Reshaping a minibinder for dephospho-CoA kinase

The target was dephospho-CoA kinase from Thermodesulfobacteriota, and the starting design was a 67-residue minibinder with three helices and a short acidic tail. All structures and outcomes here were computed by a model, not measured.

Target sequence: MLNVGLTGGIASGKSTVAAMFQNKGAYVIDLDELAHFVEEPDRPAWKAIVEHFGPDILNEDRTINRVELGSIVFKDHERLSLLNSIVHPAVVEEWSQRIEDIYKIDPCAIVISDVPLLIEAGMRHMVDVVILVHVSSREQIQRLMNRNKCSWEEAACRLESQMPIDAKIPYADIVIENRDSQEVTRRIVDDVWEDLIQRERKHRLNS

Starting design: RRRRSPEYELYMEYFKRLMKRFKKAGNLELYEYLEKELEKYKDDEEEFSAFYHSFFLILYWLFGDDD

Here is the predicted structure of the unmutated complex.
């Protein structure tokens, strides 16, 4: 089995590439969905968060008010560290469980773990291969403007809140350019898929 | 003088750029908090890296990435 970390930048088209891999036979794990899952009401991480921060950080439907919680932890390192000590282990445990469940079904699986902040959060050590879905910063801005119906200034400001996508290239094992048509991207994904099959075989035989 | 890892230098440069954007946007409370944290850890590569990763990990978990 091979655990592939898929990352990119805002509006790079990472979800499109993930879907293409899924169509080739990959198993996709979306870590944003895992983060939401582990903090659902009455789950262990939710209970621990409410215990330490009190019920005032909850919405009316008992989901976590992320804006309110953020306003607390981004002003207090000890509270930031505490929240991380609850949520990160919960996400990692759920991620590991889903990988194990896939292994039981398909010991030769290629898993695409979709992790938007794989590099920024220091999570590269948790995957076997890093794939970066890349477009130019100019293309990111144009895609944001079209998607969010916002100005160039607003899109550029949003992009500046993230690590520049070109700075991520040295950390990737494989770079998928998503600048052209979806047809061109799919052909690149086809070639990368054959490479991943060989990497999975080597990884499985060396374990 | 110890040599800093390439990753430390990249994270520090990006973190300082992020702080400048918060100041320019008028979010002075967050800017001052981050400035205080940066001053605490700027000479300790391990502590800065731990803070940096925790900050972005929680930022991601709370607000996600709109891809």
């Amino acid at each position: 089995m091979l655990n592939v970390g898929l990352t990119g930048g805002i509006a790079s088209g990472k979800s499109t590439v993930a879907a293409m891999f899924q169509n080739k036979g990959a198993y996709v794990i979306d870590l944003d969905e895992l983060a939401h899952f582990v903090e659902e009401p009455d789950r262990p991480a939710w209970k621990a968060i409410v215990e330490h921060f009190g019920p005032d950080i909850l919405n009316e439907d008992r989901t976590i008010n992320r804006v309110e919680l953020g306003s607390i932890v981004f002003k207090d390192h000890e509270r930031l560290s505490l929240l991380n000590s609850i949520v990160h282990p919960a996400v990692v445990e759920e991620w590991s469980q889903r990988i194990e469940d896939i292994y039981k079904i398909d010991p030769c699986a290629i898993v695409i773990s979709d992790v938007p902040l794989l590099i920024e959060a220091g999570m590269r050590h948790m995957v076997d291969v890093v794939i970066l879905v890349h477009v130019s910063s100019r293309e990111q801005i144009q895609r944001l403007m079209n998607r969010n119906k916002c100005s160039w200034e607003e899109a550029a400001c949003r992009l500046e809140s993230q690590m520049p996508i070109d700075a991520k290239i040295p950390y990737a094992d494989i770079v998928i350019e998503n600048r052209d048509s979806q047809e061109v991207t799919r052909r690149i994904v086809d070639d990368v898929w054959e490479d991943l099959i060989q990497r999975e075989r080597k990884h499985r035989l060396n374990s | 003088r110890r040599r800093r890892s390439p990753e430390y230098e990249l994270y520090m440069e990006y973190f300082k750029r992020l702080m400048k954007r918060f100041k320019k946007a008028g979010n002075l409370e967050l800017y001052e908090y981050l400035e205080k944290e940066l001053e605490k850890y700027k000479d300790d590569e391990e502590e800065f890296s731990a803070f940096y990763h925790s900050f972005f990990l929680i930022l991601y978990w709370l607000f996600g990435d709109d891809d």

The binder's third helix made much of the contact. Its F55, I58, L59, L62 and F63 gathered around the target's F74, while its Y60 and W61 reached the target's D32 and A35, respectively. The second helix also lay against the target's F74 and the residues just after it. The first ran past the target's S161, M163 and Y171, and the tail reached the target's K14 and R158. Each round modified the incumbent, meaning the best design so far.

The first round replaced Y with N at position 14 in the first helix, and Y with P at 60 and F with L at 63 in the third. The model suggested that this hindered recognition of the target. Y14 had touched the target's Q162 and M163, Y60 its P116 and L117, and F63 its V67 and F74. The variant could not be placed reliably. Losing these rings and putting proline into a helix were both plausible causes, and the starting design stayed.

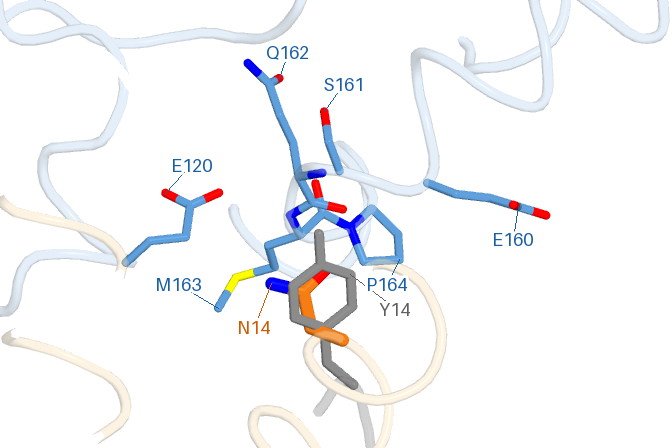
Y to N at position 14 near the target's S161, Q162 and M163, with the old side chain gray, the new one orange and target residues blue. Each close-up shows one of several predicted models, with close polar atoms joined by dashes; a bond that most other predictions lack is treated as absent in the text.

With D to G at position 67, the tip of the tail, the binder was predicted to be an essentially unchanged partner. Aspartate had hydrogen-bonded to the backbone of the target's K14 and S15, whereas glycine only grazed its A11. Those bonds apparently mattered little, and the replacement was not kept.

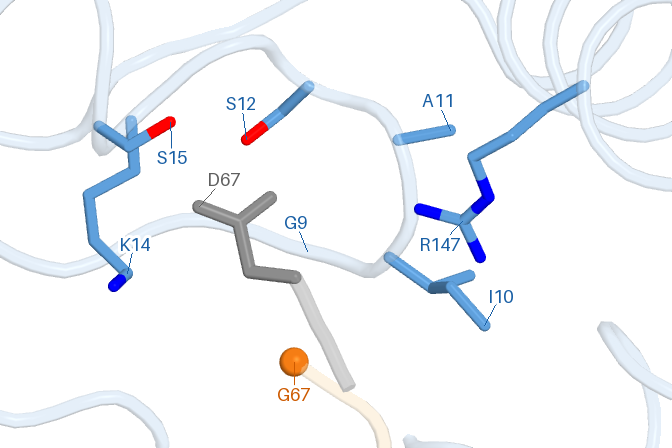
D to G at position 67 near the target's A11, K14 and S15.

For W to F at position 61 in the third helix and D to Y at 65 in the tail, predicted affinity improved on the incumbent. Tryptophan had touched the target's A35 and V87. Phenylalanine kept V87, reached E39 and I49, and bonded through its backbone to the target's R66. Y65 extended aspartate's contact with the target's P116 to L117 and Q162, hydrogen-bonding to the latter. A ring with a polar tip plausibly suited that mixed surface, though either replacement could have driven the gain. Both were kept.

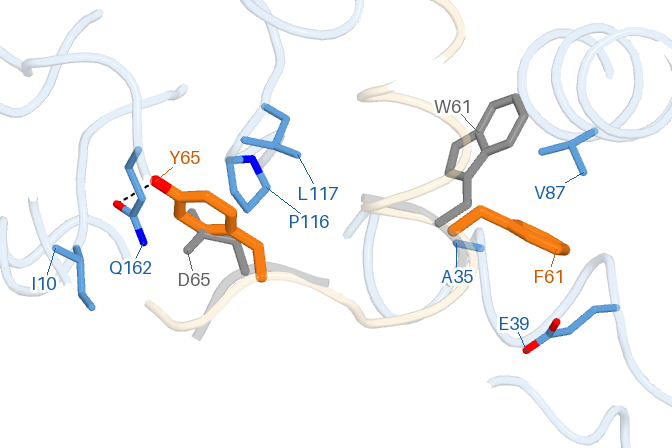
W to F at position 61 and D to Y at 65, with the target's E39, V87, P116, L117 and Q162.

Next came F to L at position 51 and F to E at 61, both in the third helix, and predicted binding went down. Position 51 was only a glancing contact before and after. E61 hydrogen-bonded to the target's H88 but gave up the ring's contacts with its I49 and V87. A charge probably fitted this partly greasy spot poorly. The pair was dropped.

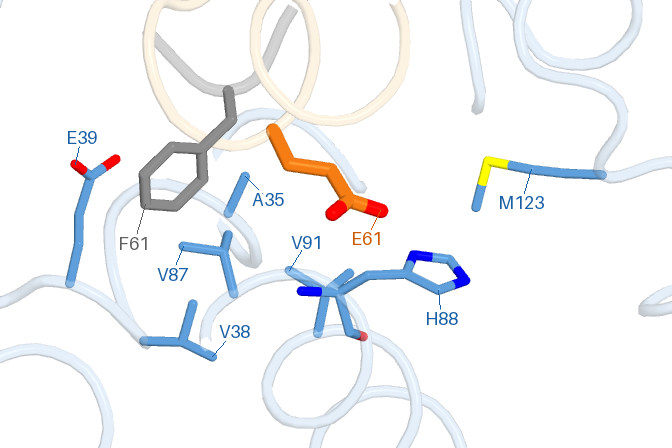
F to E at position 61 near the target's V87, H88 and V91.

The following round combined Y to E at position 60 and L to R at 62 in the third helix with D to R at 66 in the tail. This sharply reduced predicted binding, and the incumbent stayed. Y60 had bonded to the target's D32, L62 had nestled against its R66, L69 and F74, and D66 had formed salt bridges with its R147 and R158. No dependable pose emerged. Each replacement risked putting like charges together, but their effects could not be separated.

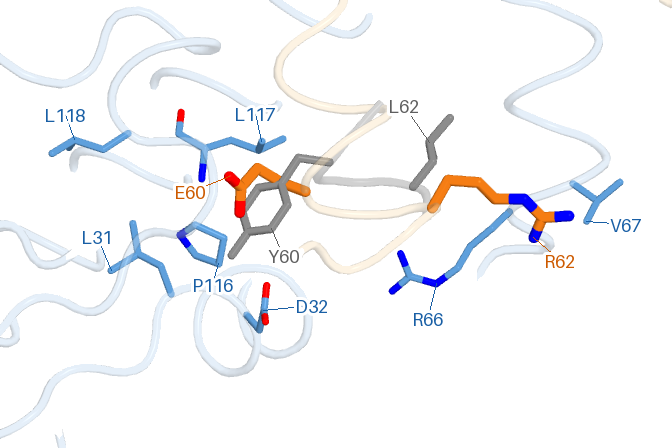
L to R at position 62 and Y to E at 60, laid onto the earlier design's pose near the target's D32, R66 and L117.

Replacing E with W at position 7 in the first helix and I with M at 58 in the third hindered recognition, according to the model. Position 7 still touched the target's Y171, and position 58 still met its F74, L80, L83, N84 and V87. The binder's H53 lost a bond to the backbone of the target's G122, but the contacts offered no clear explanation. Neither replacement was kept.

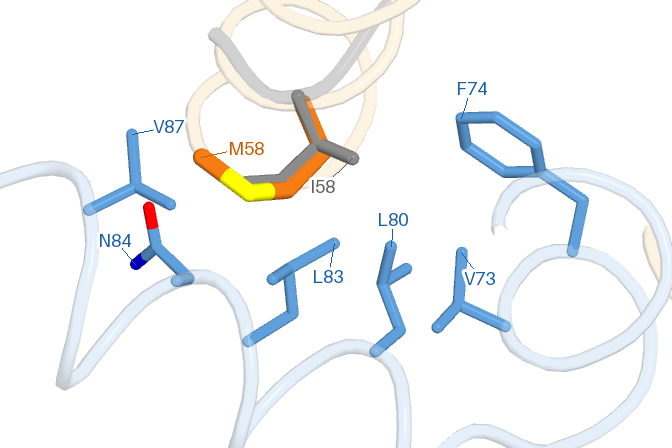
I to M at position 58 among the target's F74, L80, L83 and V87.

With S to D at position 54 in the third helix, the target was expected to find the binder neither tighter nor looser. Both side chains hydrogen-bonded to the target's N84, so either small polar residue seemed adequate. Serine stayed.

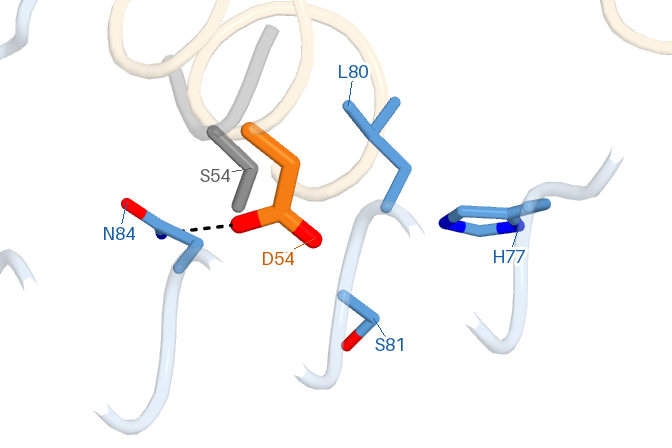
S to D at position 54 beside the target's S81 and N84.

For Y to F at position 33 and E to D at 37, both in the second helix, predicted affinity did not depart from the incumbent's. The ring still lay along the target's F74 through H77, and D37 added a hydrogen bond to that histidine. Meanwhile, the binder's H53 lost its bonds to the target's backbone, perhaps offsetting any gain. The pair was set aside.

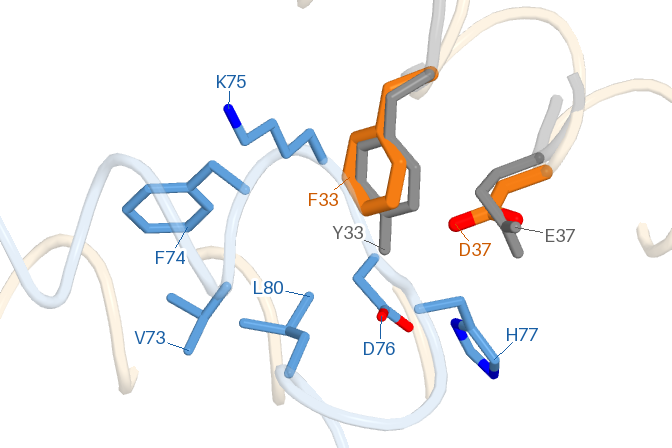
Y to F at position 33 and E to D at 37, with the target's F74, K75, D76 and H77.

Then came H to A at position 53, F to L at 61 and L to F at 62, all in the third helix, and modelled binding fell. Alanine lost histidine's bonds to the backbone of the target's E120 and G122. L61 touched the target's A35 but no longer I49 or V87, while F62 found new neighbors but left the target's F74. Moving the ring one position along may have spoiled the fit, although the alanine complicated that reading. The incumbent stayed.

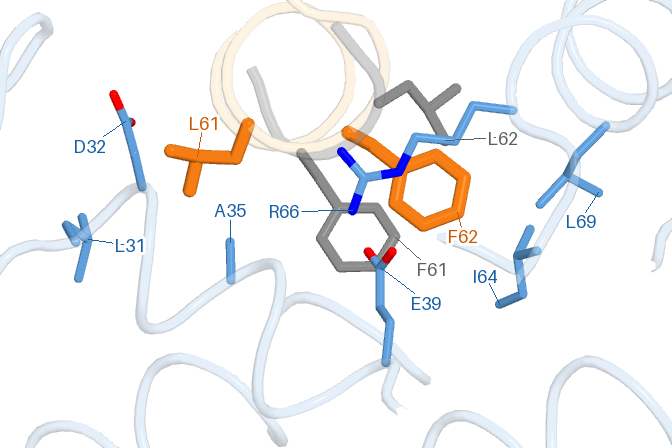
L to F at position 62 and F to L at 61 near the target's A35, E39, R66 and L69.

What L to I at position 30 in the second helix and D to Q at 67 in the tail did to predicted binding was improve it. Position 30 touched the target's F74 either way. Q67 traded aspartate's salt bridge with the target's K14 for hydrogen bonds to K14 and D32, and also touched its P116. A neutral amide can bond to both charges, which may have helped, though neither replacement was tested alone. Both were carried forward.

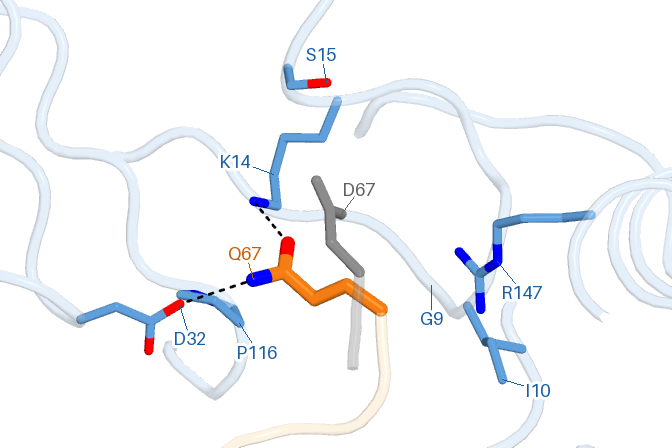
D to Q at position 67 with the target's K14, D32 and P116.

Y to F at position 33 returned on its own, and the model suggested that it enhanced recognition. The ring kept its second-helix perch along the target's F74 through H77 and now reached its L80, as did the binder's F51. Shedding the hydroxyl probably let it settle against that nonpolar patch. The earlier tie may have reflected the accompanying D37 or the different incumbent. F33 was kept.

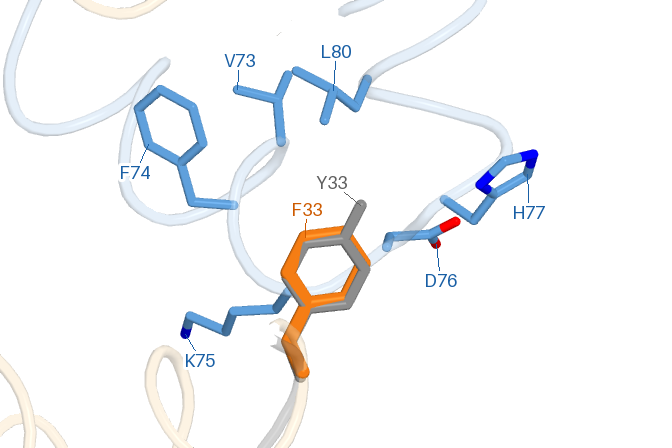
Y to F at position 33 near the target's F74, H77 and L80.

With R to Q at position 17 in the first helix and K to L at 40 in the second, the binder was predicted to hold about as tightly as before. Glutamine leaned on the target's E160, which arginine had only brushed, and position 40 remained marginal to the target's H77. Both sites seemed peripheral, and neither replacement was kept.

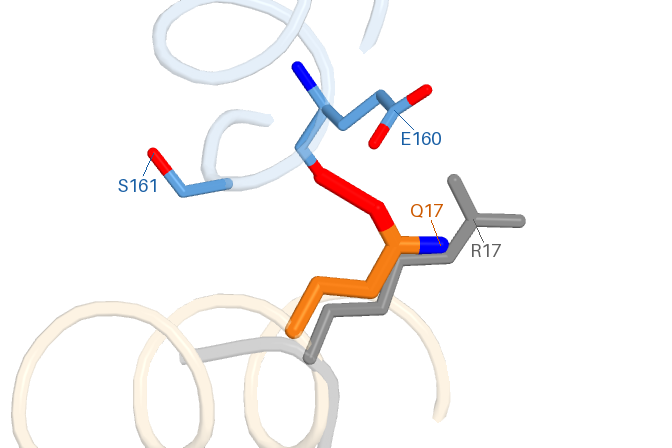
R to Q at position 17 beside the target's E160 and S161.

For K to R at position 24 in the first helix and F to V at 56 in the third, predicted affinity rose. Lysine had made no lasting contact, but arginine touched the target's C157 and formed a salt bridge with its E160. Valine kept the contact with the target's E120 and added its A121. Longer reach at one site or less bulk at the other could have helped, and both entered the incumbent.

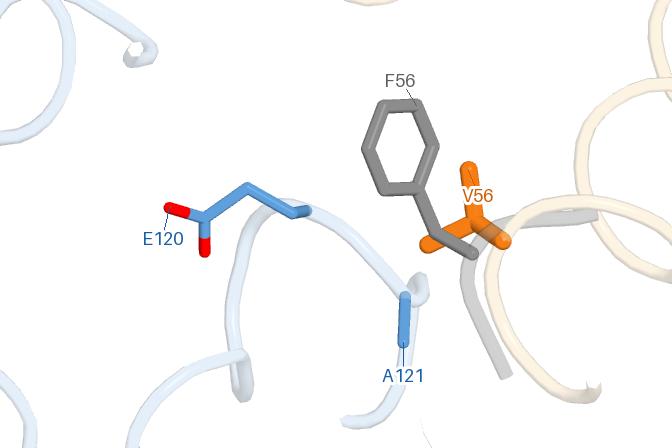
F to V at position 56 beside the target's E120 and A121.

Next were E to I at position 7 in the first helix and Y to E at 60 in the third, and predicted binding was flat. I7 lost a salt bridge to the target's R124 but gained a backbone hydrogen bond to its Y171. E60 kept contact with the target's L117 but put a negative charge beside its D32, where tyrosine had hydrogen-bonded. This tolerance suggested that E60 alone had not caused the earlier sharp drop. The incumbent stayed.

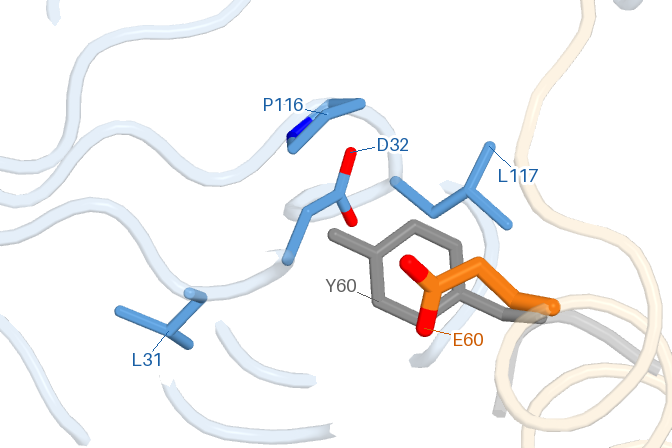
Y to E at position 60 near the target's D32 and L117.

Another round made three replacements in the third helix: S to D at position 54, L to F at 57 and I to V at 58. Together they improved predicted binding. D54 hydrogen-bonded to the target's S81 as well as N84. L57 had touched only the target's H88, but F57 also spread across its N84, V87, V91 and M123. V58 gave up the target's V87, possibly making room for the ring. Since D54 alone had been neutral earlier, better nonpolar filling was the likelier explanation. All three were kept.

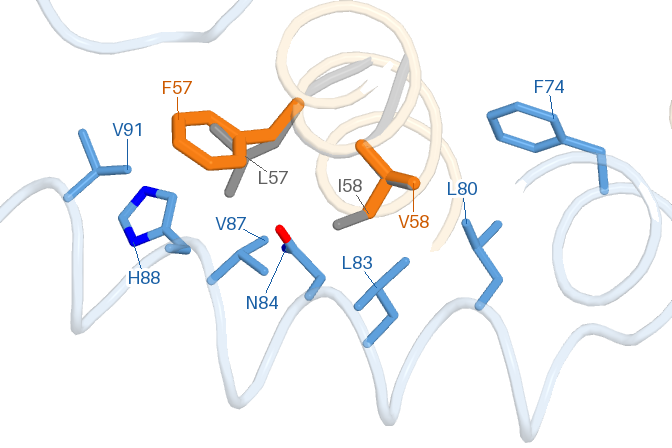
I to V at position 58 and L to F at 57, with the target's L80, N84, V87, H88 and V91.

Replacing E with K at position 9 in the first helix and H with N at 53 in the third did not affect recognition in the model. Neither residue at position 9 stayed in touch with the target. H53 by now only skimmed the target's N84, A121 and G122, and asparagine was similarly detached, so there was probably little to lose. Neither was adopted.

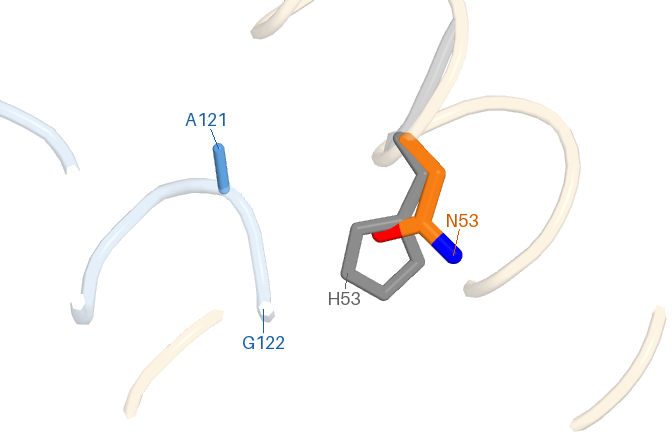
H to N at position 53 near the target's A121 and G122.

With R to F at position 21 in the first helix and D to E at 66 in the tail, the target was expected to find an equivalent partner. F21 kept arginine's contact with the target's S161 and added its E160. E66 preserved the salt bridge to the target's R158, suggesting that either acid could serve. The incumbent stayed.

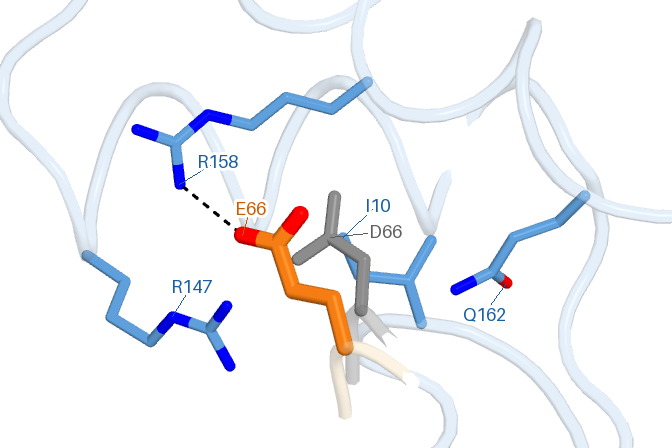
D to E at position 66 with the target's I10, R158 and Q162.

The best design overall carried R24, I30, F33, D54, V56, F57, V58, F61, Y65 and Q67. It was predicted to bind far better than the starting design, with a confidently modelled interface.

Final design: RRRRSPEYELYMEYFKRLMKRFKRAGNLEIYEFLEKELEKYKDDEEEFSAFYHDFVFVLYFLFGYDQ

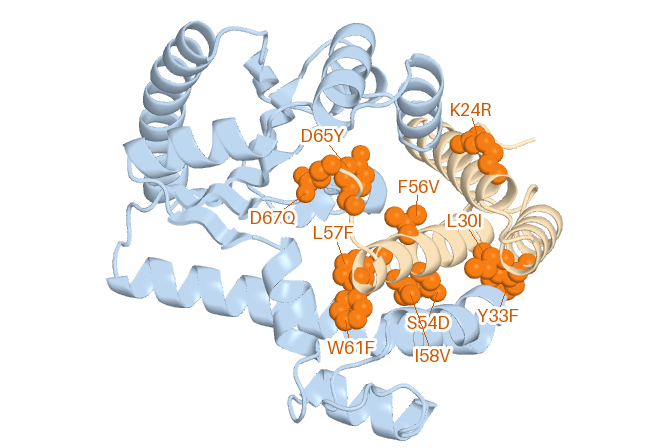
The final complex, with the target pale blue, the binder pale orange and side chains that differ from the start as orange spheres.

The predictions favored a largely nonpolar third helix. Binder positions 55, 58, 59, 62 and 63 surrounded the target's F74, supported by I30 and F33 from the second helix. Phenylalanines at binder positions 57 and 61 covered the target's V87 and V91, with compact valines at 56 and 58. Only F33 produced a predicted gain on its own, so the other choices were supported as combinations.

At the edges, the predictions favored polar groups matched to their neighbors: arginine at binder position 24 for the target's E160, a small hydrogen-bonding residue at 54 for its N84, tyrosine at 65 for its Q162, an acid at 66 for its R158, and glutamine at 67 for its K14. They disfavored combinations that put charge at binder position 61 or 62, reversed the charge at 66, introduced proline into the third helix, or exchanged the ring at 61 and the leucine at 62.